# Nanobody substitutions against a Bacillota N-acetyltransferase

Target, an N-acetyltransferase from Bacillota: MNIVYEENNKRVAAYDGENLIGESKYNEFNDIWAANHTFVEPEYKGKGIAKQMLVTLVDAARQKGKKIRPICPFIKDQFEKNEGWSDVKYSGR

Starting nanobody, numbered sequentially along the chain: QVQLQESGGGLVQAGGSLRLSCAASGSISSDDVMTWYRQAPGKQREWVATMLSFGQLQYASSVEGRFTLSRDNAKNTVYLQMNSLKPEDTAVYYCNLLNDDGGYWGQGTQVTVSS

Backbone model:
């Protein structure tokens, strides 16, 4: 299992060997990453993959000086539960 | 409920080494994510390194090759071995655990690297 930030694809991807089995995508607007899609193949659910992709996305955003606008329901829920990400959250409209 | 305690910080000369510990009280799942952050005065909190559950380790570019994560499951402790320290590494280092209930933070440990 390998979780990879793919800057050119504007996503964090999860691979099982060569197989893409999950992704967390964003659209970039200046310094804002609009995080609008999180997907994990059904056979891989329950293994914490979405959470790990999200942590990887947050860490990449911090390293690049970006703020995240949570859009997809999973990411919105996780940002509500983790106050430690308040400094990387875009809180505008 | 998880409580985290960082330790191992201190004053060290440039080029030196320190090992930080993040000890967790309570149960840690293999699916939990452990992350080290640091914050210098007047600066934003900076990502340092992340331990993912599948044995994958991720490092910020500024520390890759110098810092190494490890874990002792029997002690519920994650370590950050910091080698070739630079004055730019001076900061308060925080560990974070993310589980299904949310994120938990330690109090932080000060690392000061003198030139």

The structures and binding effects described here all come from computation, not from experiment.

## Step 1: Q56H

In the binder's CDR2 loop, Gln56 lies against target Asn2 and Ile3, hydrogen-bonding to Asn2 and the Ile3 backbone. What does Q56H do?

Prediction: The variant is expected to be a much weaker binder, and the starting sequence remains the working design. No reliable pose emerges. A rigid imidazole ring may be unable to reproduce the amide's hydrogen bonds.

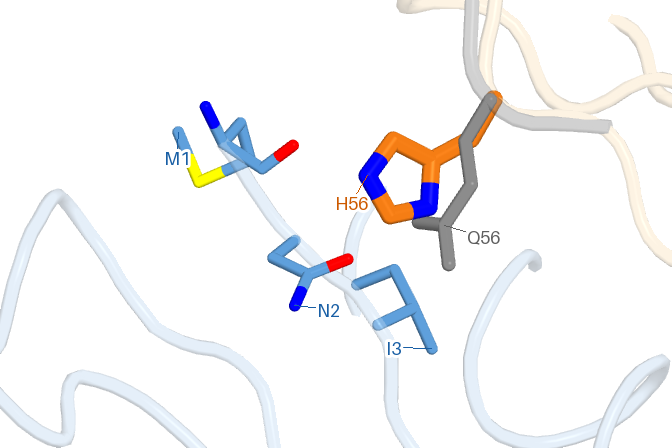
Q56H beside target Met1, Asn2 and Ile3, with the old side chain gray, the new one orange and target residues blue. The close-ups each come from a single predicted structure, whose polar contacts are dashed; a bond that most other predictions lack is treated as absent in the text.

## Step 2: L52H

Binder Leu52, also in CDR2, rests on target Ile3 and Gln52. How does L52H fare?

Prediction: A much weaker binder is expected, so Leu52 stays. The complex cannot be modelled with confidence. Polar histidine probably substitutes poorly for leucine's hydrophobic packing.

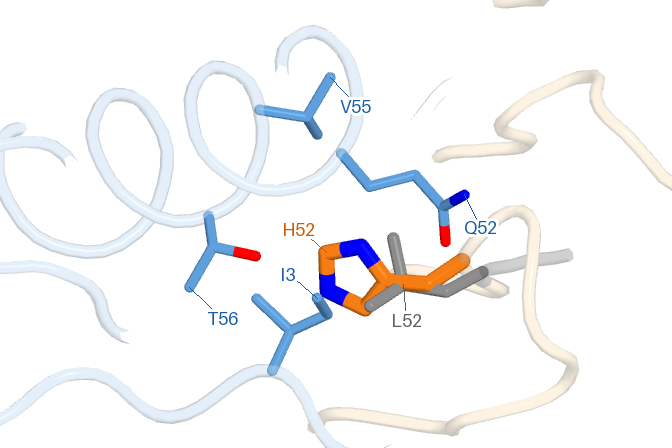
L52H laid onto the earlier design's pose, with target Ile3, Gln52, Val55 and Thr56.

## Step 3: Q56R

What if Q56R replaces the binder glutamine that hydrogen-bonds to target Asn2 and Ile3?

Prediction: This is expected to be a much weaker binder and is set aside. Its placement on the target is uncertain. Long, charged arginine may fit badly against the target's first strand.

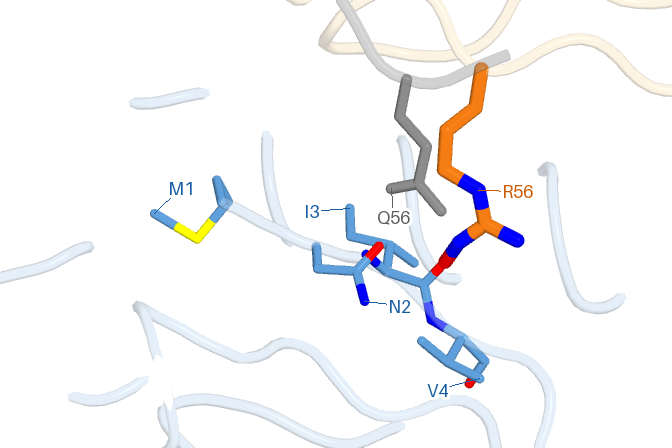
Q56R near target Met1, Asn2, Ile3 and Val4.

## Step 4: L98P, D101V and G102Y

In the binder's CDR3, Leu98 packs against target Lys51, Asn82 and Trp85, while Asp101 and Gly102 graze Lys81. What follows from L98P, D101V and G102Y together?

Prediction: The trio is expected to give a much weaker binder and is dropped. There is no dependable pose. Proline could remove packing and distort the loop, but the three effects cannot be separated.

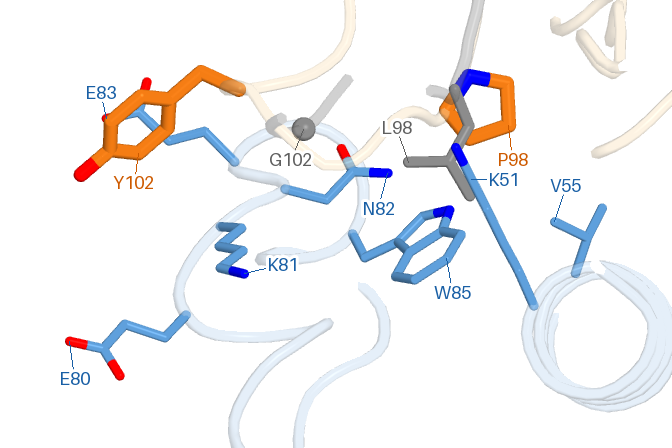
L98P and G102Y with target residues including Lys51, Lys81, Asn82 and Trp85.

## Step 5: F54L

Binder Phe54, in CDR2, sits against target Met1, Ile49 and Gln52. What is the effect of F54L?

Prediction: Phe54 is retained, as the variant is expected to be a much weaker binder. No trustworthy pose is found. Leucine is hydrophobic too, but probably covers this patch less well than a flat aromatic ring.

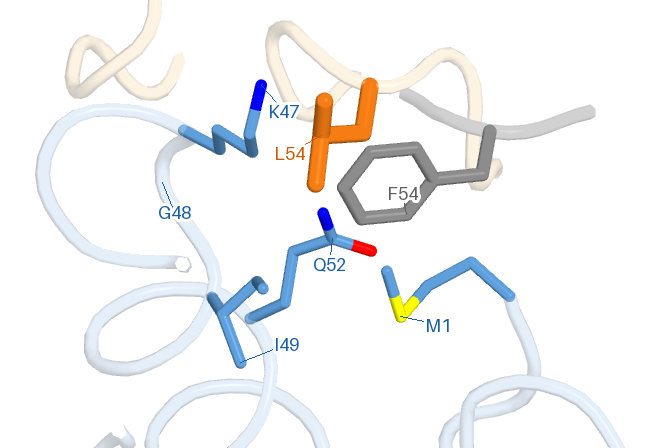
F54L beside target Met1, Lys47, Gly48, Ile49 and Gln52.

## Step 6: Q58N

Binder Gln58, in CDR2, hydrogen-bonds to target Thr56 and the Ile3 backbone. What happens when Q58N shortens it by one carbon?

Prediction: The variant is expected to be a stronger binder and becomes the working design. Asn58 loses both hydrogen bonds and only brushes Thr56, so the contacts do not explain the gain.

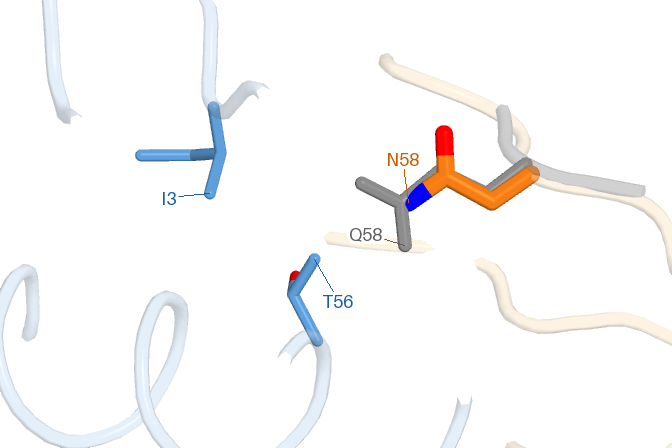
Q58N with target Ile3 and Thr56.

## Step 7: D32Y, L52N and Q56L

Binder Asp32, in CDR1, grazes target Lys51. Leu52 rests on target Ile3 and Gln52, and Gln56 packs against Ile3 and bonds to its backbone. How do D32Y, L52N and Q56L combine?

Prediction: A weaker binder is expected, and none is kept. Tyr32 skims target Gln52, Asn52 packs against and hydrogen-bonds to that glutamine, and Leu56 lies on target Thr56. Losing the Ile3 contacts may be the cost, since leucine's side chain cannot hydrogen-bond, though framework contacts also shift.

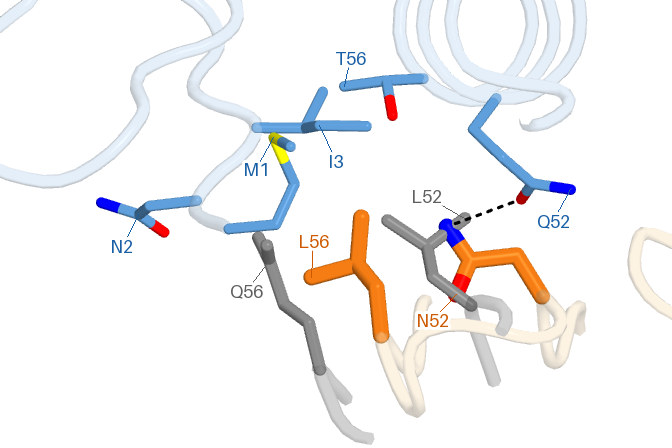
L52N and Q56L with target Met1, Asn2, Ile3, Gln52 and Thr56.

## Step 8: F54W

Binder Phe54 now contacts target Met1, Ile3, Ile49 and Gln52. What does the larger ring of F54W do?

Prediction: It is expected to make a weaker binder, so the working design stands. Trp54 touches the same residues, and binder Gln56 adds packing on target Asn2. These contacts offer no clear reason for the decline.

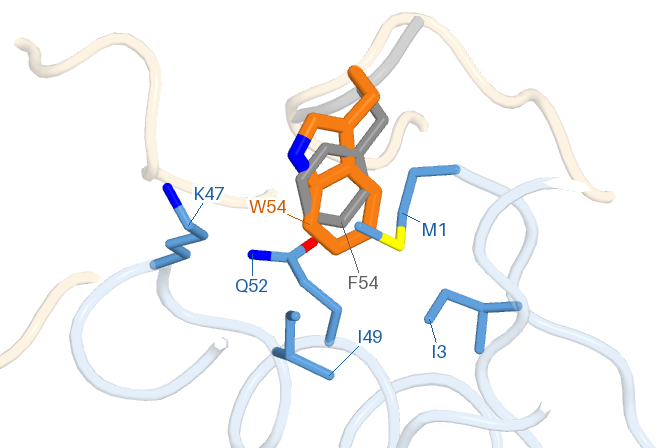
F54W against target Met1, Ile3, Lys47, Ile49 and Gln52.

## Step 9: T50S, N99Y and D101E

Binder Thr50, in CDR2, hydrogen-bonds to target Asp59. In CDR3, Asn99 and Asp101 lightly touch target Lys51 and Lys81, respectively. What comes of T50S, N99Y and D101E?

Prediction: The set is expected to yield a much weaker binder and is discarded. Ser50 keeps the Asp59 bond, Tyr99 still only grazes Lys51, and Glu101 makes no lasting contact. Binder Trp47 loses its bond to Asp59 and Leu52 leaves target Ile3, but no single cause stands out.

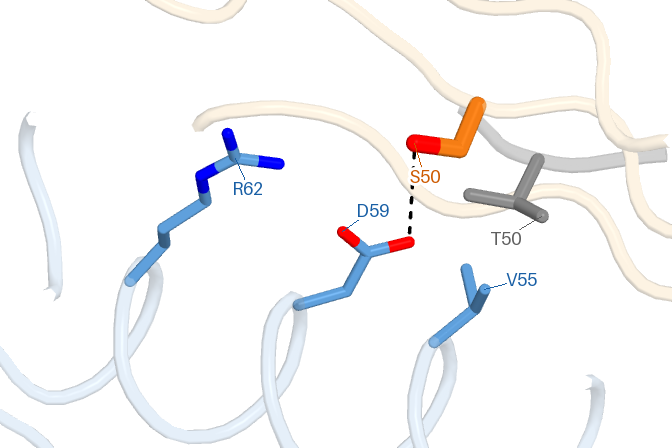
T50S near target Val55, Asp59 and Arg62.

## Step 10: Q56N

Binder Gln56 packs against target Ile3 and hydrogen-bonds to its backbone. How does the shorter amide of Q56N compare?

Prediction: The variant is expected to bind about equally well and is not adopted. Asn56 gives up the packing but keeps the backbone bond, while other contacts are both gained and lost. A neutral amide of either length seems to suit this strand.

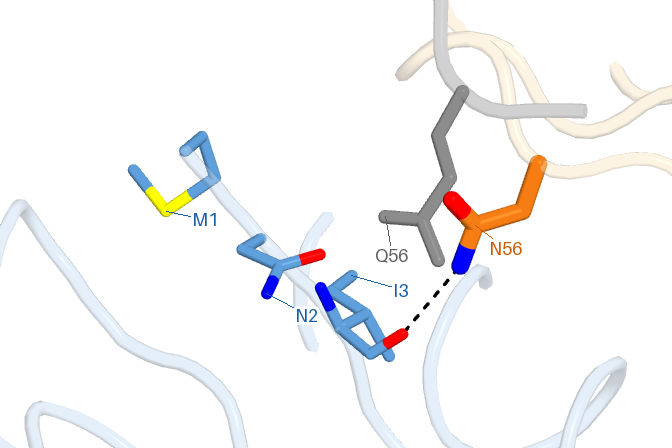
Q56N beside target Met1, Asn2 and Ile3.

## Step 11: S53A, F54W and Q56N

In the binder's CDR2, Ser53 bonds through its backbone to target Gln52, Phe54 covers Met1, Ile3, Ile49 and Gln52, and Gln56 bonds to Ile3. What do S53A, F54W and Q56N do together?

Prediction: A stronger binder is expected, and all three enter the working design. Ala53 keeps the backbone bond and adds packing on Gln52, Trp54 covers the same patch, and Asn56 only brushes Asn2 and Ile3. Binder framework Tyr37 gains hydrogen bonds to target Arg62 and the Gly84 backbone.

Neither F54W nor Q56N helps alone, which suggests that Ala53 or the combination is responsible. Smaller neighbors may let the tryptophan settle better.

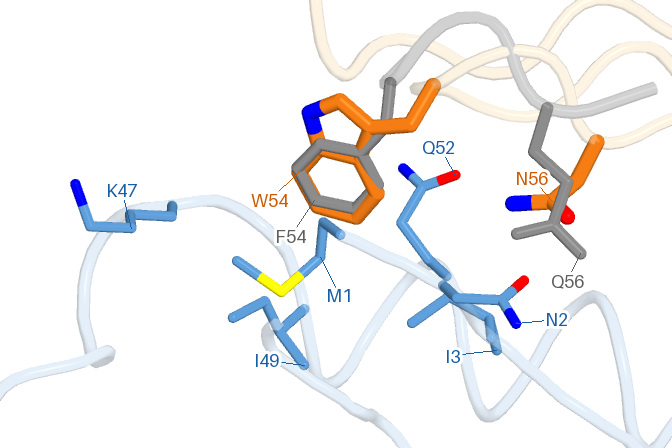
F54W and Q56N with target Met1, Asn2, Ile3, Lys47, Ile49 and Gln52.

## Step 12: T50N, Y59M and N96Y

Binder Thr50 hydrogen-bonds to target Asp59, the backbone of binder Tyr59 in CDR2 bonds to target Gln63, and binder Asn96 in CDR3 grazes target Asn82. What is the result of T50N, Y59M and N96Y?

Prediction: This variant is expected to be a much weaker binder and goes no further. Its pose is unreliable. A disturbed Asp59 bond or crowding by Tyr96 could contribute, but neither is tested alone.

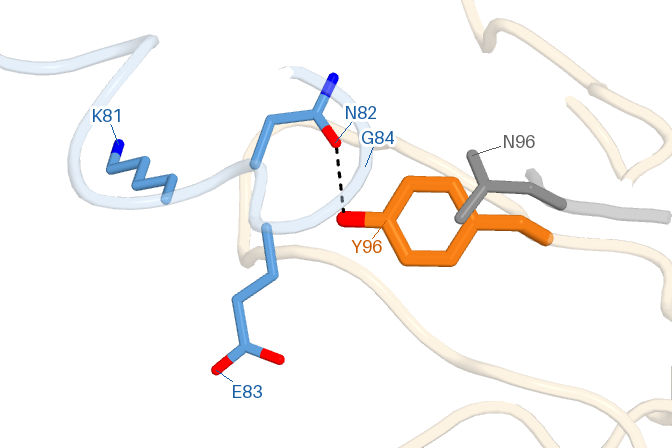
N96Y near target Lys81, Asn82, Glu83 and Gly84.

## Step 13: N96S, N99Q and G103S

These CDR3 residues touch the target only lightly: Asn96 at Asn82, Asn99 at Lys51, and Gly103 at Lys81 and Asn82. What changes with N96S, N99Q and G103S?

Prediction: The result is expected to be a stronger binder and takes over as the working design. Ser96 has no steady contact, Gln99 skims target Lys51 and Gln78, and Ser103 hydrogen-bonds to Asn82. Binder Asp100 adds a backbone bond to Gln78, and Asn56 regains its bond to target Ile3. These polar links plausibly help, though the credit belongs to the set.

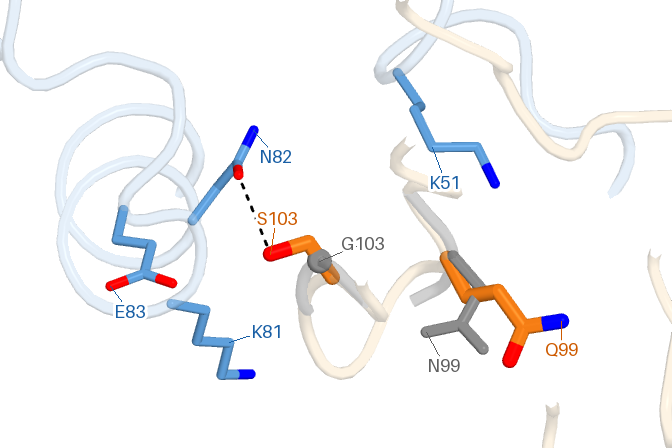
G103S and N99Q with target Lys51, Lys81, Asn82 and Glu83.

## Step 14: D31Q, D32Y and D101N

Binder Asp31, in CDR1, forms a salt bridge with target Lys51, packs against Gly48 and makes backbone bonds to Lys51 and Gln52. Binder Asp32 and Asp101 graze Lys51 and Lys81, respectively. How do D31Q, D32Y and D101N fare?

Prediction: They are expected to produce a much weaker binder, so the aspartates stay. Gln31 keeps only the Gln52 bond, Tyr32 and Asn101 make no steady contact, and binder Asp100 also loses its salt bridge to Lys51. Removing negative charge near these lysines is a likely cause.

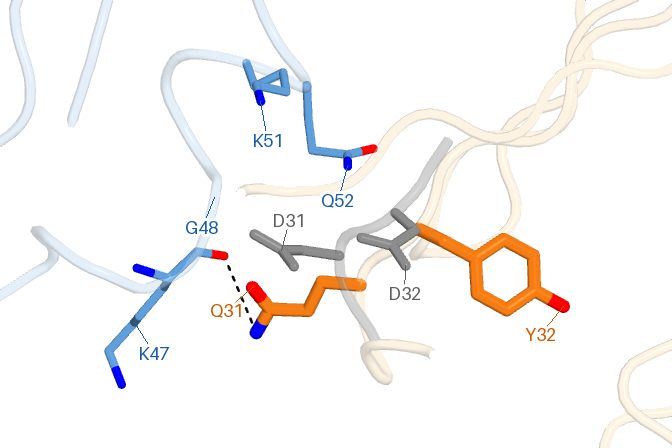
D31Q and D32Y near target Lys47, Gly48, Lys51 and Gln52.

## Step 15: N58G

In the working design, binder Asn58 now packs against and hydrogen-bonds to target Asp59. What does N58G do?

Prediction: A much weaker binder is expected, and Asn58 remains. Gly58 hardly reaches Asp59, binder Trp47 loses packing on target Asp59 and Gln63, and binder Tyr37 loses its Arg62 bond. The short amide appears to support the neighboring framework's contacts with this helix.

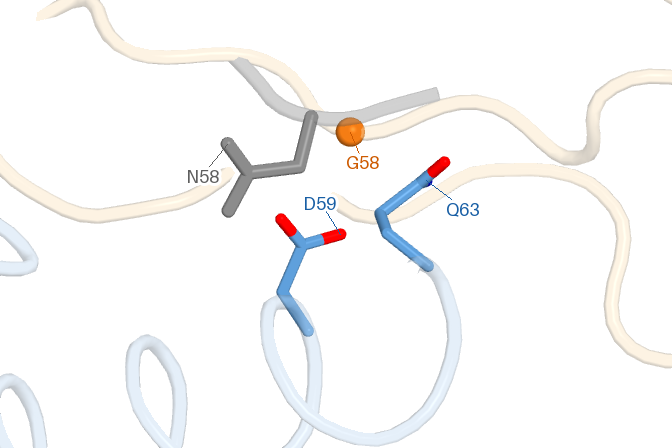
N58G with target Asp59 and Gln63.

## Step 16: G102R

Binder Gly102, in CDR3, makes only glancing contact with target Lys81. What happens with G102R?

Prediction: The variant is expected to be a much weaker binder and is left behind. Arg102 finds no steady partner. Binder Asp100 loses its Lys51 salt bridge, Leu98 leaves target Asn82, and Asp101 bonds to target Gln78 but approaches the like-charged Asp77. Replacing flexible glycine probably reshapes the loop.

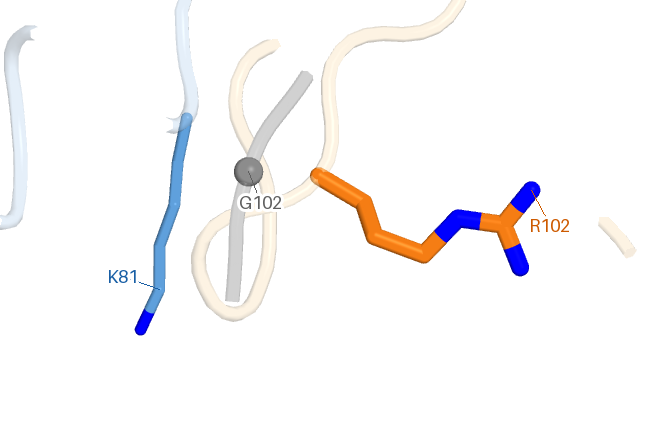
G102R beside target Lys81.

## Step 17: L52D, N56D and G102Q

Binder Leu52 rests on target Gln52 and Val55, Asn56 bonds to the target's Ile3 backbone, and Gly102 grazes target Lys81. What do L52D, N56D and G102Q bring?

Prediction: A much weaker binder is expected, leaving the working design unchanged. No convincing pose is obtained. Charge at a hydrophobic contact, loss of an amide donor and loss of glycine could each contribute.

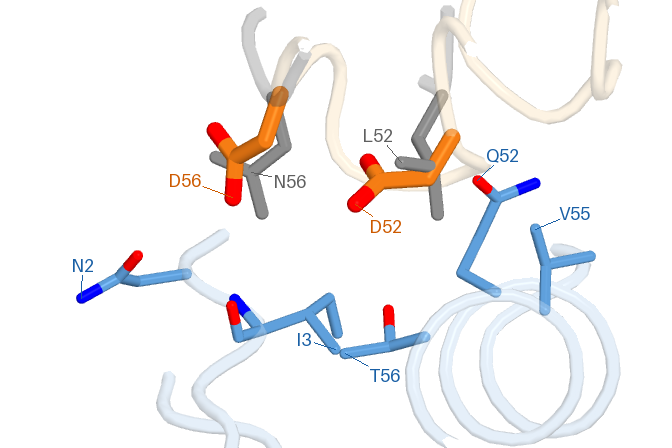
N56D and L52D laid onto the earlier design's pose, with target Asn2, Ile3, Gln52, Val55 and Thr56.

## Step 18: G102W

What if G102W puts an aromatic ring where binder Gly102 brushes target Lys81?

Prediction: This is expected to be a much weaker binder, so glycine stays. Trp102 makes no lasting contact. Binder Asp101 gains a salt bridge to Lys81, but Asp100 loses its bridge to Lys51 and Leu98 again leaves Asn82. Similar losses with arginine and tryptophan suggest that loop shape matters more here than charge.

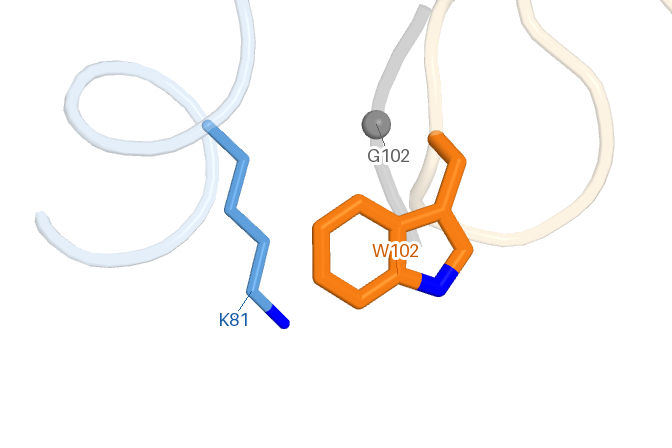
G102W beside target Lys81.

## What this target wants from a binder

The best design, from step 13, carries S53A, F54W, Q56N, Q58N, N96S, N99Q and G103S. It has a confidently modelled interface and is expected to be a much stronger binder than the starting nanobody.

Final sequence: QVQLQESGGGLVQAGGSLRLSCAASGSISSDDVMTWYRQAPGKQREWVATMLAWGNLNYASSVEGRFTLSRDNAKNTVYLQMNSLKPEDTAVYYCSLLQDDGSYWGQGTQVTVSS

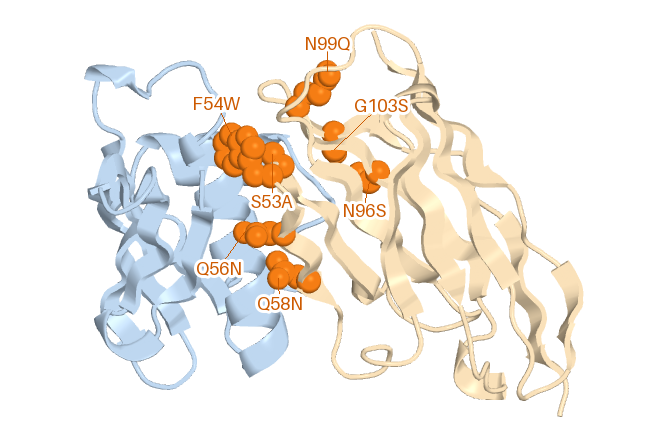
The whole final complex, with the target pale blue, the binder pale orange and side chains that differ from the start as orange spheres.

In CDR2, the predictions favor hydrophobic Leu52 against target Gln52 and Val55, and an aromatic residue at binder position 54 over target Met1, Ile3 and Ile49. Tryptophan is favored there only alongside Ala53 and Asn56. Binder position 56 suits a neutral amide that can bond to the Ile3 backbone, while binder Thr50 and Asn58 offer short polar groups to target Asp59.

The favored design also pairs acidic Asp31 and Asp100 with target Lys51, packs Leu98 against target Trp85, and bonds Ser103 to target Asn82. Framework Tyr37, Arg45, Trp47 and Trp105 meet the target around Asp59 to Gln63, Glu83 and Gly84, though none is varied here.

The predictions argue against histidine at binder positions 52 or 56, arginine at 56, leucine at 54, glycine at 58, and stripping the aspartates near the target's lysines. They also disfavor bulk at 102, where glycine scarcely touches the target yet appears to keep its CDR3 neighbors in place.